# Substitutions in a nanobody against a histidine kinase

The target is a histidine kinase from Cytophagales, possibly a single domain of it.

Target sequence: MELSALDFQQARIKQVLFKSRLRSVLYGVREADEAMFSRQGNALGQWLDTVVKPHYGHHPEVREIDRTLQQMLSTGRSLATQYQRGLIEEARQGLDQINQQADRLTTLFDQLSHRVAIGA

Starting nanobody, numbered sequentially along its chain: DVQLVESGGGLVQAGGSLRLSCAASGFTVSDSYMYWGRQAPGKGREWVSFISPYDGNTAYASSVKGRFTISRDNAKNTLYLQMNNLKPEDTALYYCAKIDEEGGQLYESWGQGTQVTVSS

Modelled complex:
Amino acid sequence: MELSALDFQQARIKQVLFKSRLRSVLYGVREADEAMFSRQGNALGQWLDTVVKPHYGHHPEVREIDRTLQQMLSTGRSLATQYQRGLIEEARQGLDQINQQADRLTTLFDQLSHRVAIGA
Amino acid sequence: DVQLVESGGGLVQAGGSLRLSCAASGFTVSDSYMYWGRQAPGKGREWVSFISPYDGNTAYASSVKGRFTISRDNAKNTLYLQMNNLKPEDTALYYCAKIDEEGGQLYESWGQGTQVTVSS
Repeated sequence: MELSALDFQQARIKQVLFKSRLRSVLYGVREADEAMFSRQGNALGQWLDTVVKPHYGHHPEVREIDRTLQQMLSTGRSLATQYQRGLIEEARQGLDQINQQADRLTTLFDQLSHRVAIGA
Repeated sequence: DVQLVESGGGLVQAGGSLRLSCAASGFTVSDSYMYWGRQAPGKGREWVSFISPYDGNTAYASSVKGRFTISRDNAKNTLYLQMNNLKPEDTALYYCAKIDEEGGQLYESWGQGTQVTVSS
């Protein structure tokens, strides 16, 4: 199974969706769904584990993507917990870290996309 | 039956403006994650702008931020993309999309698209 430019654009959509859902949780517009913080319940995590890692897992970008995703999901879970415990402003301020992790994922996916296009 | 019908495309000179519409049926626009994407000739698909159903939070690709605005009109069940200060590189087929998520999997419905051509 080969990755295409469309697959990398869809990875971006999955990131935007996660950030939007987390923001909605931290602003009280929806309740947290624990599944969104697990790899099996997160669309980006599922794609990484079932598509990217089996075919491209030897590339250093993939290891860094995997680590960054785990950090982002863990951070998101912590922020949702802070929100539930009444630490509202601390939780919302943590979105800055989520944004940084998402930006790093974007950079890493761009690097992987370029590498895949050359090797295609 | 989910249907998305884009309109408002056309030929416009650089620096000009267009407003795209996405008339939706079979679902409520304000209850859905929705986005605009585009595809230029010979290039992959690119997401352009995104809107959340919960808090109306929006996101934009860096290439259009500050120039494009996504919005919706709940009474008309319609999604919009206001495009200002258009550039030749904005030439593409523009399409709207609805995102559904079930069990960590994303499902998307797309319209047929509307052509935007920006002349120098």

Nothing here is measured in a lab: the structures and the effect of each substitution are computer predictions.

## 1. Y54→D

Is Y54→D predicted to let the binder engage the target more strongly? No, about as strongly, so the starting design remains the reference, the best design so far. In CDR2, tyrosine rests against target S24, V29 and R30, whereas the short aspartate finds no lasting partner. Binder D55 picks up V29, which may offset the loss.

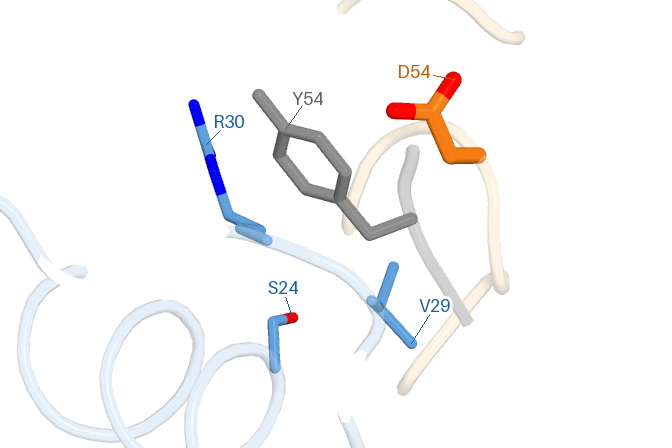
Y54→D beside target S24, V29 and R30, with the old side chain gray, the new one orange and target residues blue. Each close-up shows one of several predicted models, with close polar atoms joined by dashes; only those that persist from model to model count as bonds in the text.

## 2. S52→M

Where does the S52→M variant stand in predicted binding? Far behind the reference. This CDR2 serine hydrogen bonds to target S20. Methionine cannot replace that bond and is probably too large for the space, though the variant gives no reliable structure to check.

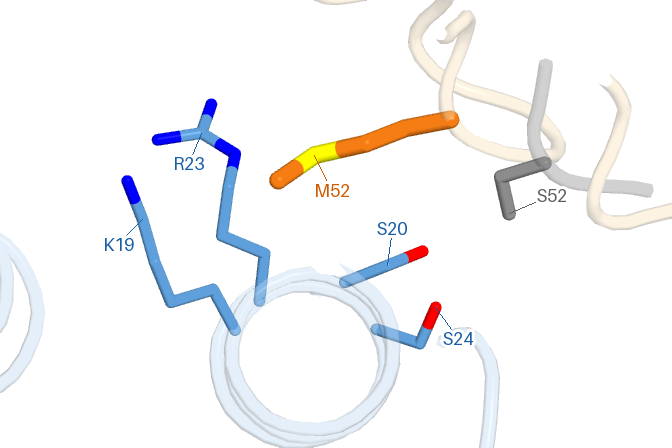
S52→M with target K19, S20, R23 and S24.

## 3. N57→S and Q105→Y

How should the variant with N57→S and Q105→Y rank in modelled binding? Below the reference. Beforehand, N57 in CDR2 lies against target R23, and Q105 in CDR3 hydrogen bonds to target Q46. The new complex is uncertain, and replacing either amide could be responsible.

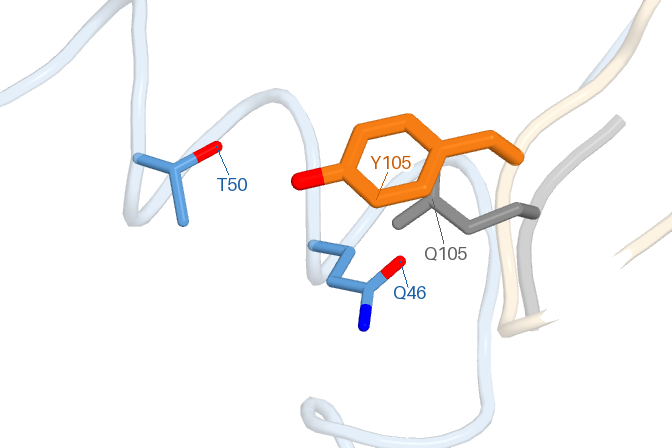
Q105→Y with target Q46 and T50.

## 4. Y54→F and L106→Y

Are Y54→F and L106→Y expected to strengthen binding? No, the prediction is much weaker binding. In the reference, Y54 meets target S24, V29 and R30, while L106 in CDR3 nestles among target K14, L17 and A43. A bulky ring at 106 seems more disruptive than a missing hydroxyl at 54, but the changes come together and leave the binder's placement unclear.

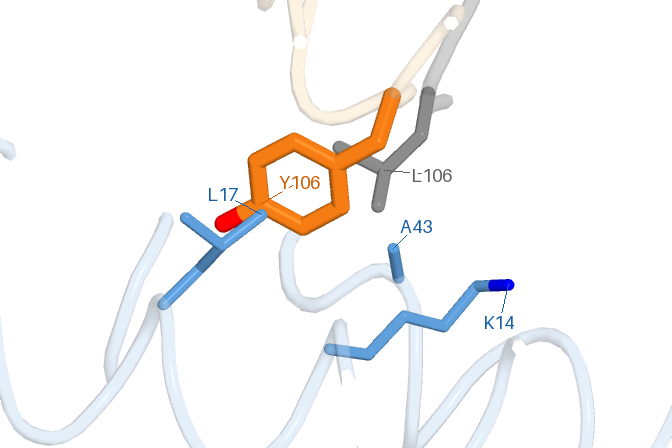
L106→Y with target K14, L17 and A43.

## 5. Y33→F and G104→N

Where do Y33→F and G104→N leave predicted binding? Behind the reference, with no dependable structure. Y33 in CDR1 leans on target L17 and hydrogen bonds to target R30, while G104 in CDR3 skims target G41, N42, A43 and Q46. Losing the hydroxyl or the flexibility of glycine might matter, but this trial cannot separate them.

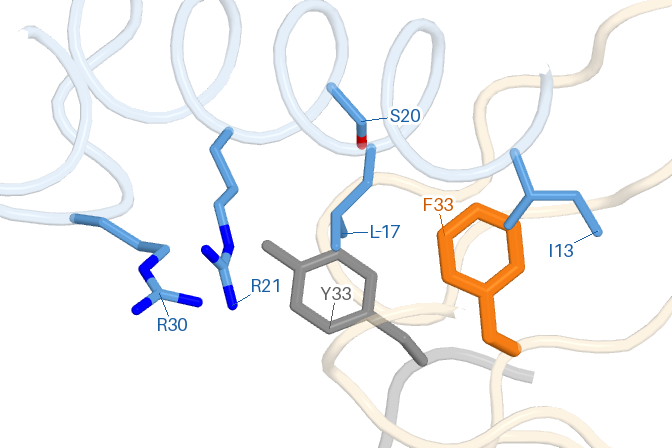
Y33→F with target I13, L17, S20, R21 and R30.

## 6. Y54→E and I99→V

How does the variant with Y54→E and I99→V rank in computed binding? Above the reference, so both substitutions are carried forward. Glutamate only grazes target V29, giving up tyrosine's broader packing. In CDR3, valine settles against target L17, where isoleucine only brushes I13 and L17. Binder E101 also gains a hydrogen bond to the backbone of target A43, although binder S52 loses its bond to target S20. CDR3 may be seating better, but neither substitution can take sole credit.

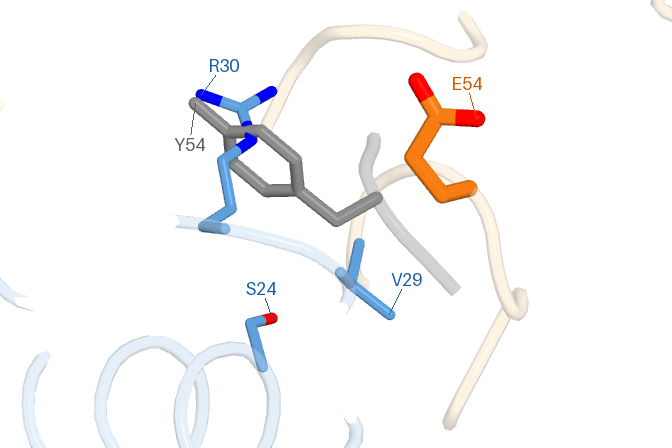
Y54→E with target S24, V29 and R30.

## 7. E54→Y and L106→R

Will E54→Y and L106→R give a stronger predicted hold on the target? No, a far weaker one, with no trustworthy arrangement of the complex. In the reference, E54 lightly touches target V29 and L106 lies along target K14. Arginine would put a positive charge beside that lysine, a plausible penalty, though the restored tyrosine may also contribute.

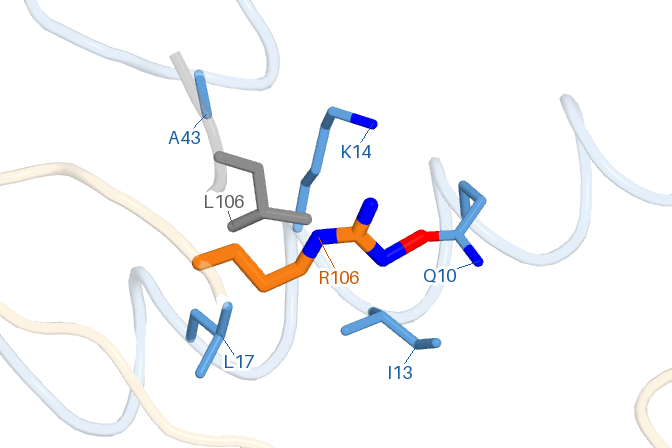
L106→R with target Q10, I13, K14, L17 and A43.

## 8. S52→L and N57→E

Where does the variant with S52→L and N57→E stand in expected binding? Far behind the reference. S52 sits just within reach of target S20, and N57 hydrogen bonds to target R23 and rests against it. Glutamate might seem to suit that arginine, but the new contacts cannot be determined. Crowding by leucine would fit the methionine result, without clearing N57→E.

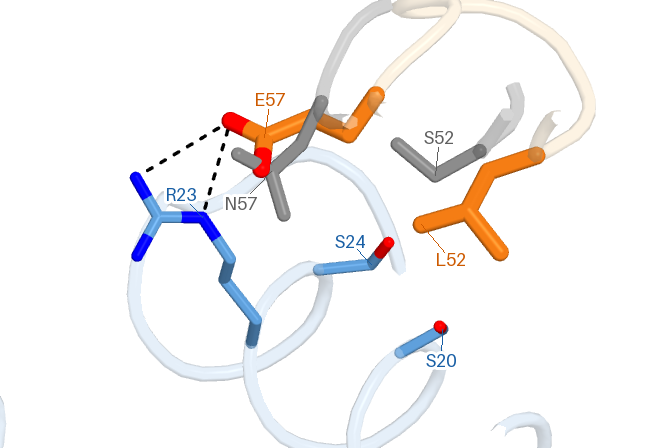
S52→L and N57→E with target S20, R23 and S24.

## 9. G104→R

How should G104→R be ranked for predicted binding? Below the reference. Arginine presses against target Q40 and G41, in a loop that glycine only skims. Elsewhere, binder W47 and E101 lose their hydrogen bonds to target Q9 and A43, and binder F50 leaves target S20. The added bulk appears to gain local contact by shifting the wider interface.

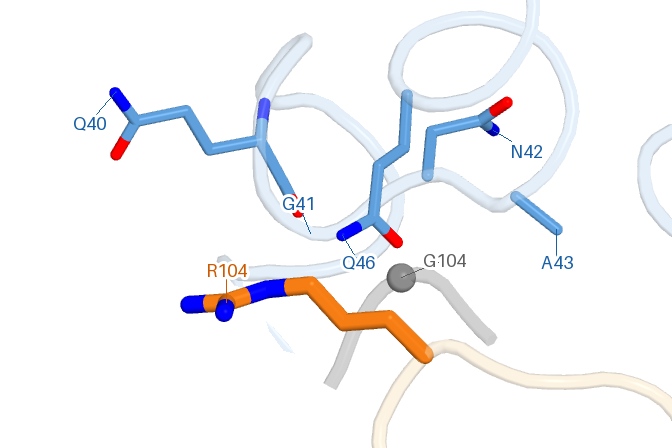
G104→R with target Q40, G41, N42, A43 and Q46.

## 10. Y107→D

Is Y107→D predicted to make the binder engage more strongly? Yes, and this variant becomes the reference. Neither residue at this CDR3 position keeps contact with the target, so local contacts do not explain the gain. Farther away, binder D31 forms a salt bridge with target R30, and binder S52 and E54 hydrogen bond to target S20 and S24. Extra negative charge may suit this arginine-rich face, or the loop may settle differently.

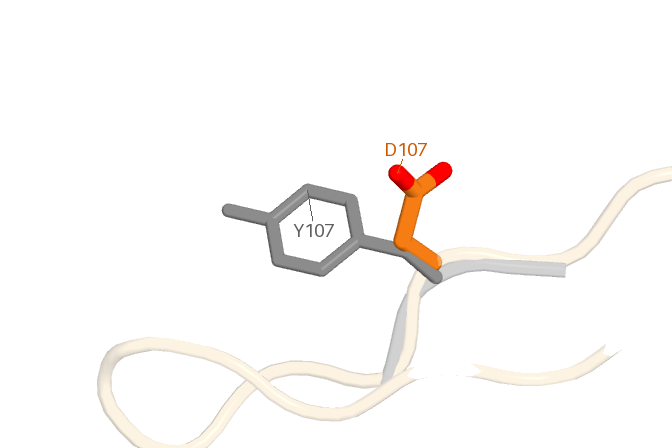
Y107→D, with no target residue near enough to be drawn.

## 11. S52→D

Where does S52→D place the binder in modelled binding? Behind the reference. Aspartate keeps serine's hydrogen bond to target S20 and adds a salt bridge with target R30. However, binder D31 loses its own salt bridge and backbone hydrogen bond to that arginine. The new charge seems to compete for a partner that is already well served.

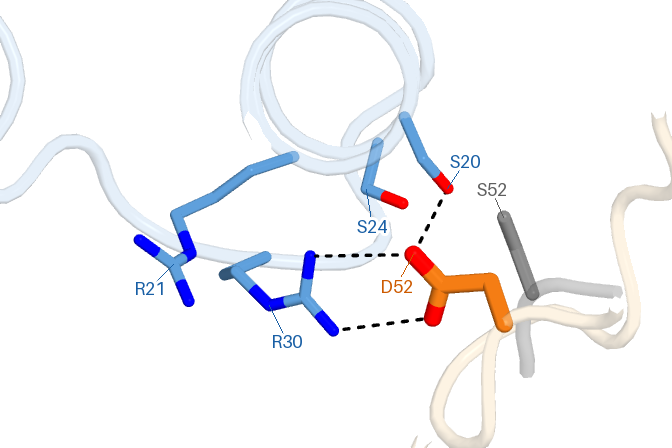
S52→D with target S20, R21, S24 and R30.

## 12. E54→Y

How does E54→Y alone rank in predicted binding? Below the reference. Tyrosine keeps contact with target V29 but drops glutamate's hydrogen bond to target S24. Binder D31 also lets go of target R30, and binder Y33 loses its bond to S24. Glutamate may offer a useful mix of polarity and reach, since the shorter aspartate brings no gain over tyrosine in trial 1.

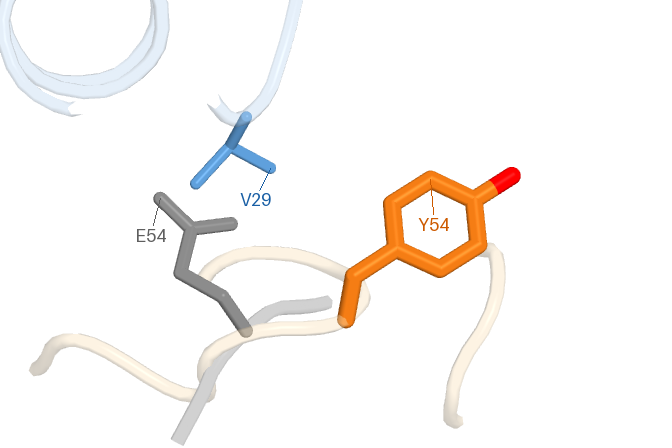
E54→Y beside target V29, with the old binder overlaid on the new pose.

## 13. Y35→E

Should Y35→E be expected to tighten binding? No, predicted binding is much weaker. Y35 in CDR1 covers target I13, a hydrophobic side chain on a helix. The variant cannot be placed with confidence, but swapping an aromatic ring for a carboxylate probably removes packing and buries a charge against a nonpolar surface.

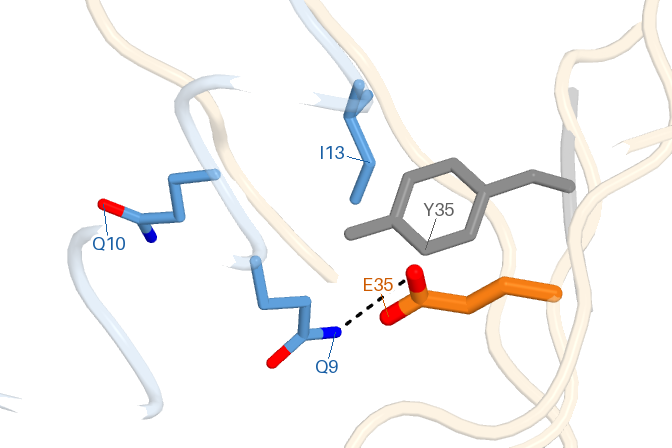
Y35→E with target Q9, Q10 and I13.

## 14. S52→G

Where does S52→G stand in computed binding? Far ahead of the reference, which it replaces. Glycine gives up serine's hydrogen bond and hardly touches target S20. Its CDR2 neighbours gain instead: N57 hydrogen bonds to target S20, P53 meets target V29, and the backbone of D55 bonds to target R23. Removing the side chain probably lets the loop fit closer, consistent with the setbacks in every variant with a larger residue here.

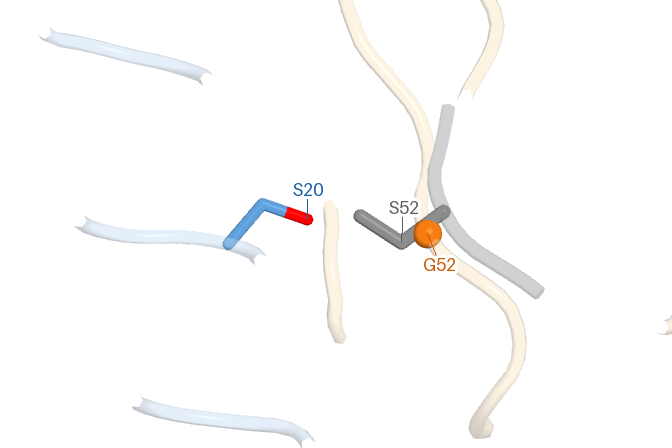
S52→G with target S20.

## 15. D100→T and Q105→M

How should the variant with D100→T and Q105→M rank in predicted binding? Level with the reference, so neither is kept. Threonine loses aspartate's faint contact with target L17, and methionine only brushes target A43 and Q46. The hydrogen bonds to Q46 from binder Q105 and G103 disappear, suggesting that this edge of CDR3 contributes little.

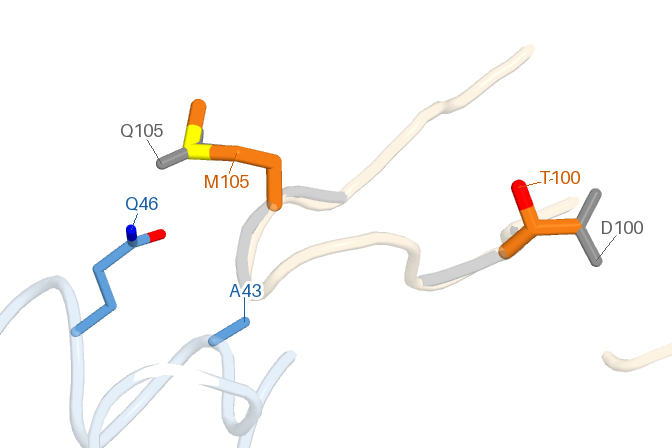
Q105→M and D100→T with target A43 and Q46.

## 16. Q105→V

Will Q105→V let the modelled binder engage more strongly? No, about as strongly, and the reference keeps glutamine. Valine cannot make the side-chain hydrogen bond to target Q46 and only grazes that residue and target A43. The bond may be worth little because water can satisfy the same groups.

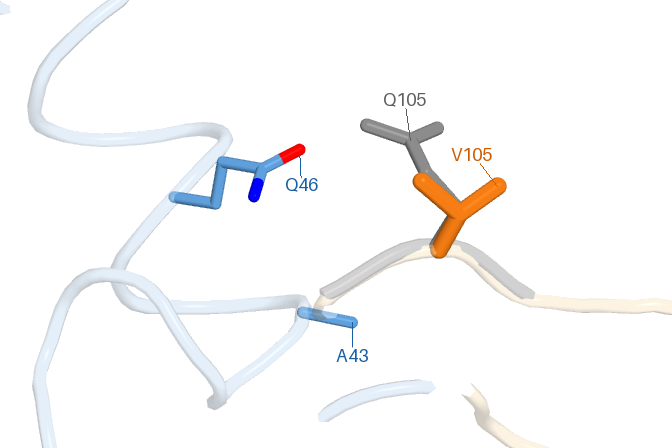
Q105→V with target A43 and Q46.

## 17. Y33→F

Where does Y33→F alone stand in predicted binding? Level with the reference, which is unchanged. Phenylalanine loses the hydrogen bond to target S24, but still lies across target L17, S20 and R21 and adds contact with R30. The ring appears to matter more than the hydroxyl. This casts suspicion on G104→N in trial 5, although the surrounding sequence differs.

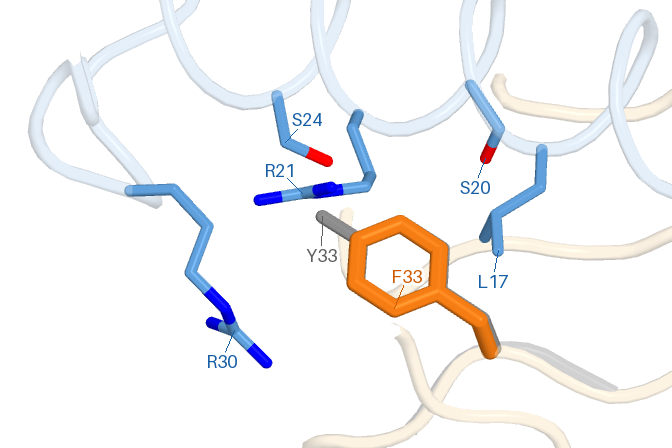
Y33→F with target L17, S20, R21, S24 and R30.

## 18. Y33→D

How does Y33→D rank in expected binding? Below the reference. Aspartate still touches target L17, hydrogen bonds to target S20 and pairs with target R30, but the ring's packing on S20 and R21 is gone. Binder D31 loses its salt bridge to R30, and CDR2 gives up contacts with target V29 and S24. As in trial 11, a new acid seems to displace an existing one.

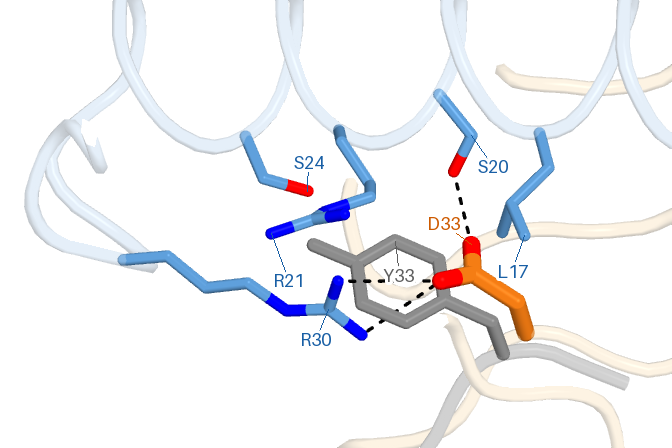
Y33→D with target L17, S20, R21, S24 and R30.

## What does this target want from a binder?

The best design comes from trial 14. It carries S52→G, Y54→E, I99→V and Y107→D, has a confidently modelled interface, and is predicted to bind far better than the starting nanobody.

Final sequence: DVQLVESGGGLVQAGGSLRLSCAASGFTVSDSYMYWGRQAPGKGREWVSFIGPEDGNTAYASSVKGRFTISRDNAKNTLYLQMNNLKPEDTALYYCAKVDEEGGQLDESWGQGTQVTVSS

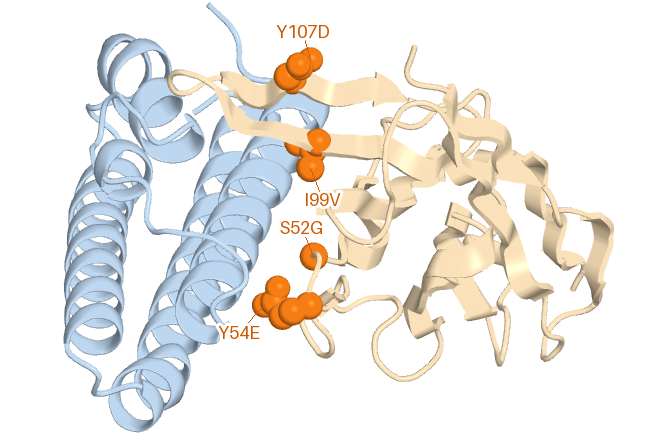
The final complex, with the target pale blue, the binder pale orange and side chains that differ from the start as orange spheres.

The predictions favor aromatic and aliphatic cover for target I13, V16 and L17, supplied by binder Y33, Y35, W47, F50, V99 and L106. Either tyrosine or phenylalanine serves at 33, while W47 and F50 are never varied.

Around that core, they favor acids matched to separate arginines: binder D31 with target R30, E54 with R23, and E101 with R21. Aspartate at binder position 107 helps without steady contact. Glycine is preferred at 52, apparently letting binder E54 and N57 hydrogen bond closely around target S20 and S24. Binder position 105 tolerates valine or methionine.

The predictions disfavor larger side chains at binder position 52, arginine at 104, acids replacing the rings at 33 or 35, and new charges that draw target R30 away from binder D31. Tyrosine and arginine at 106 also look risky, though each appears only alongside another substitution.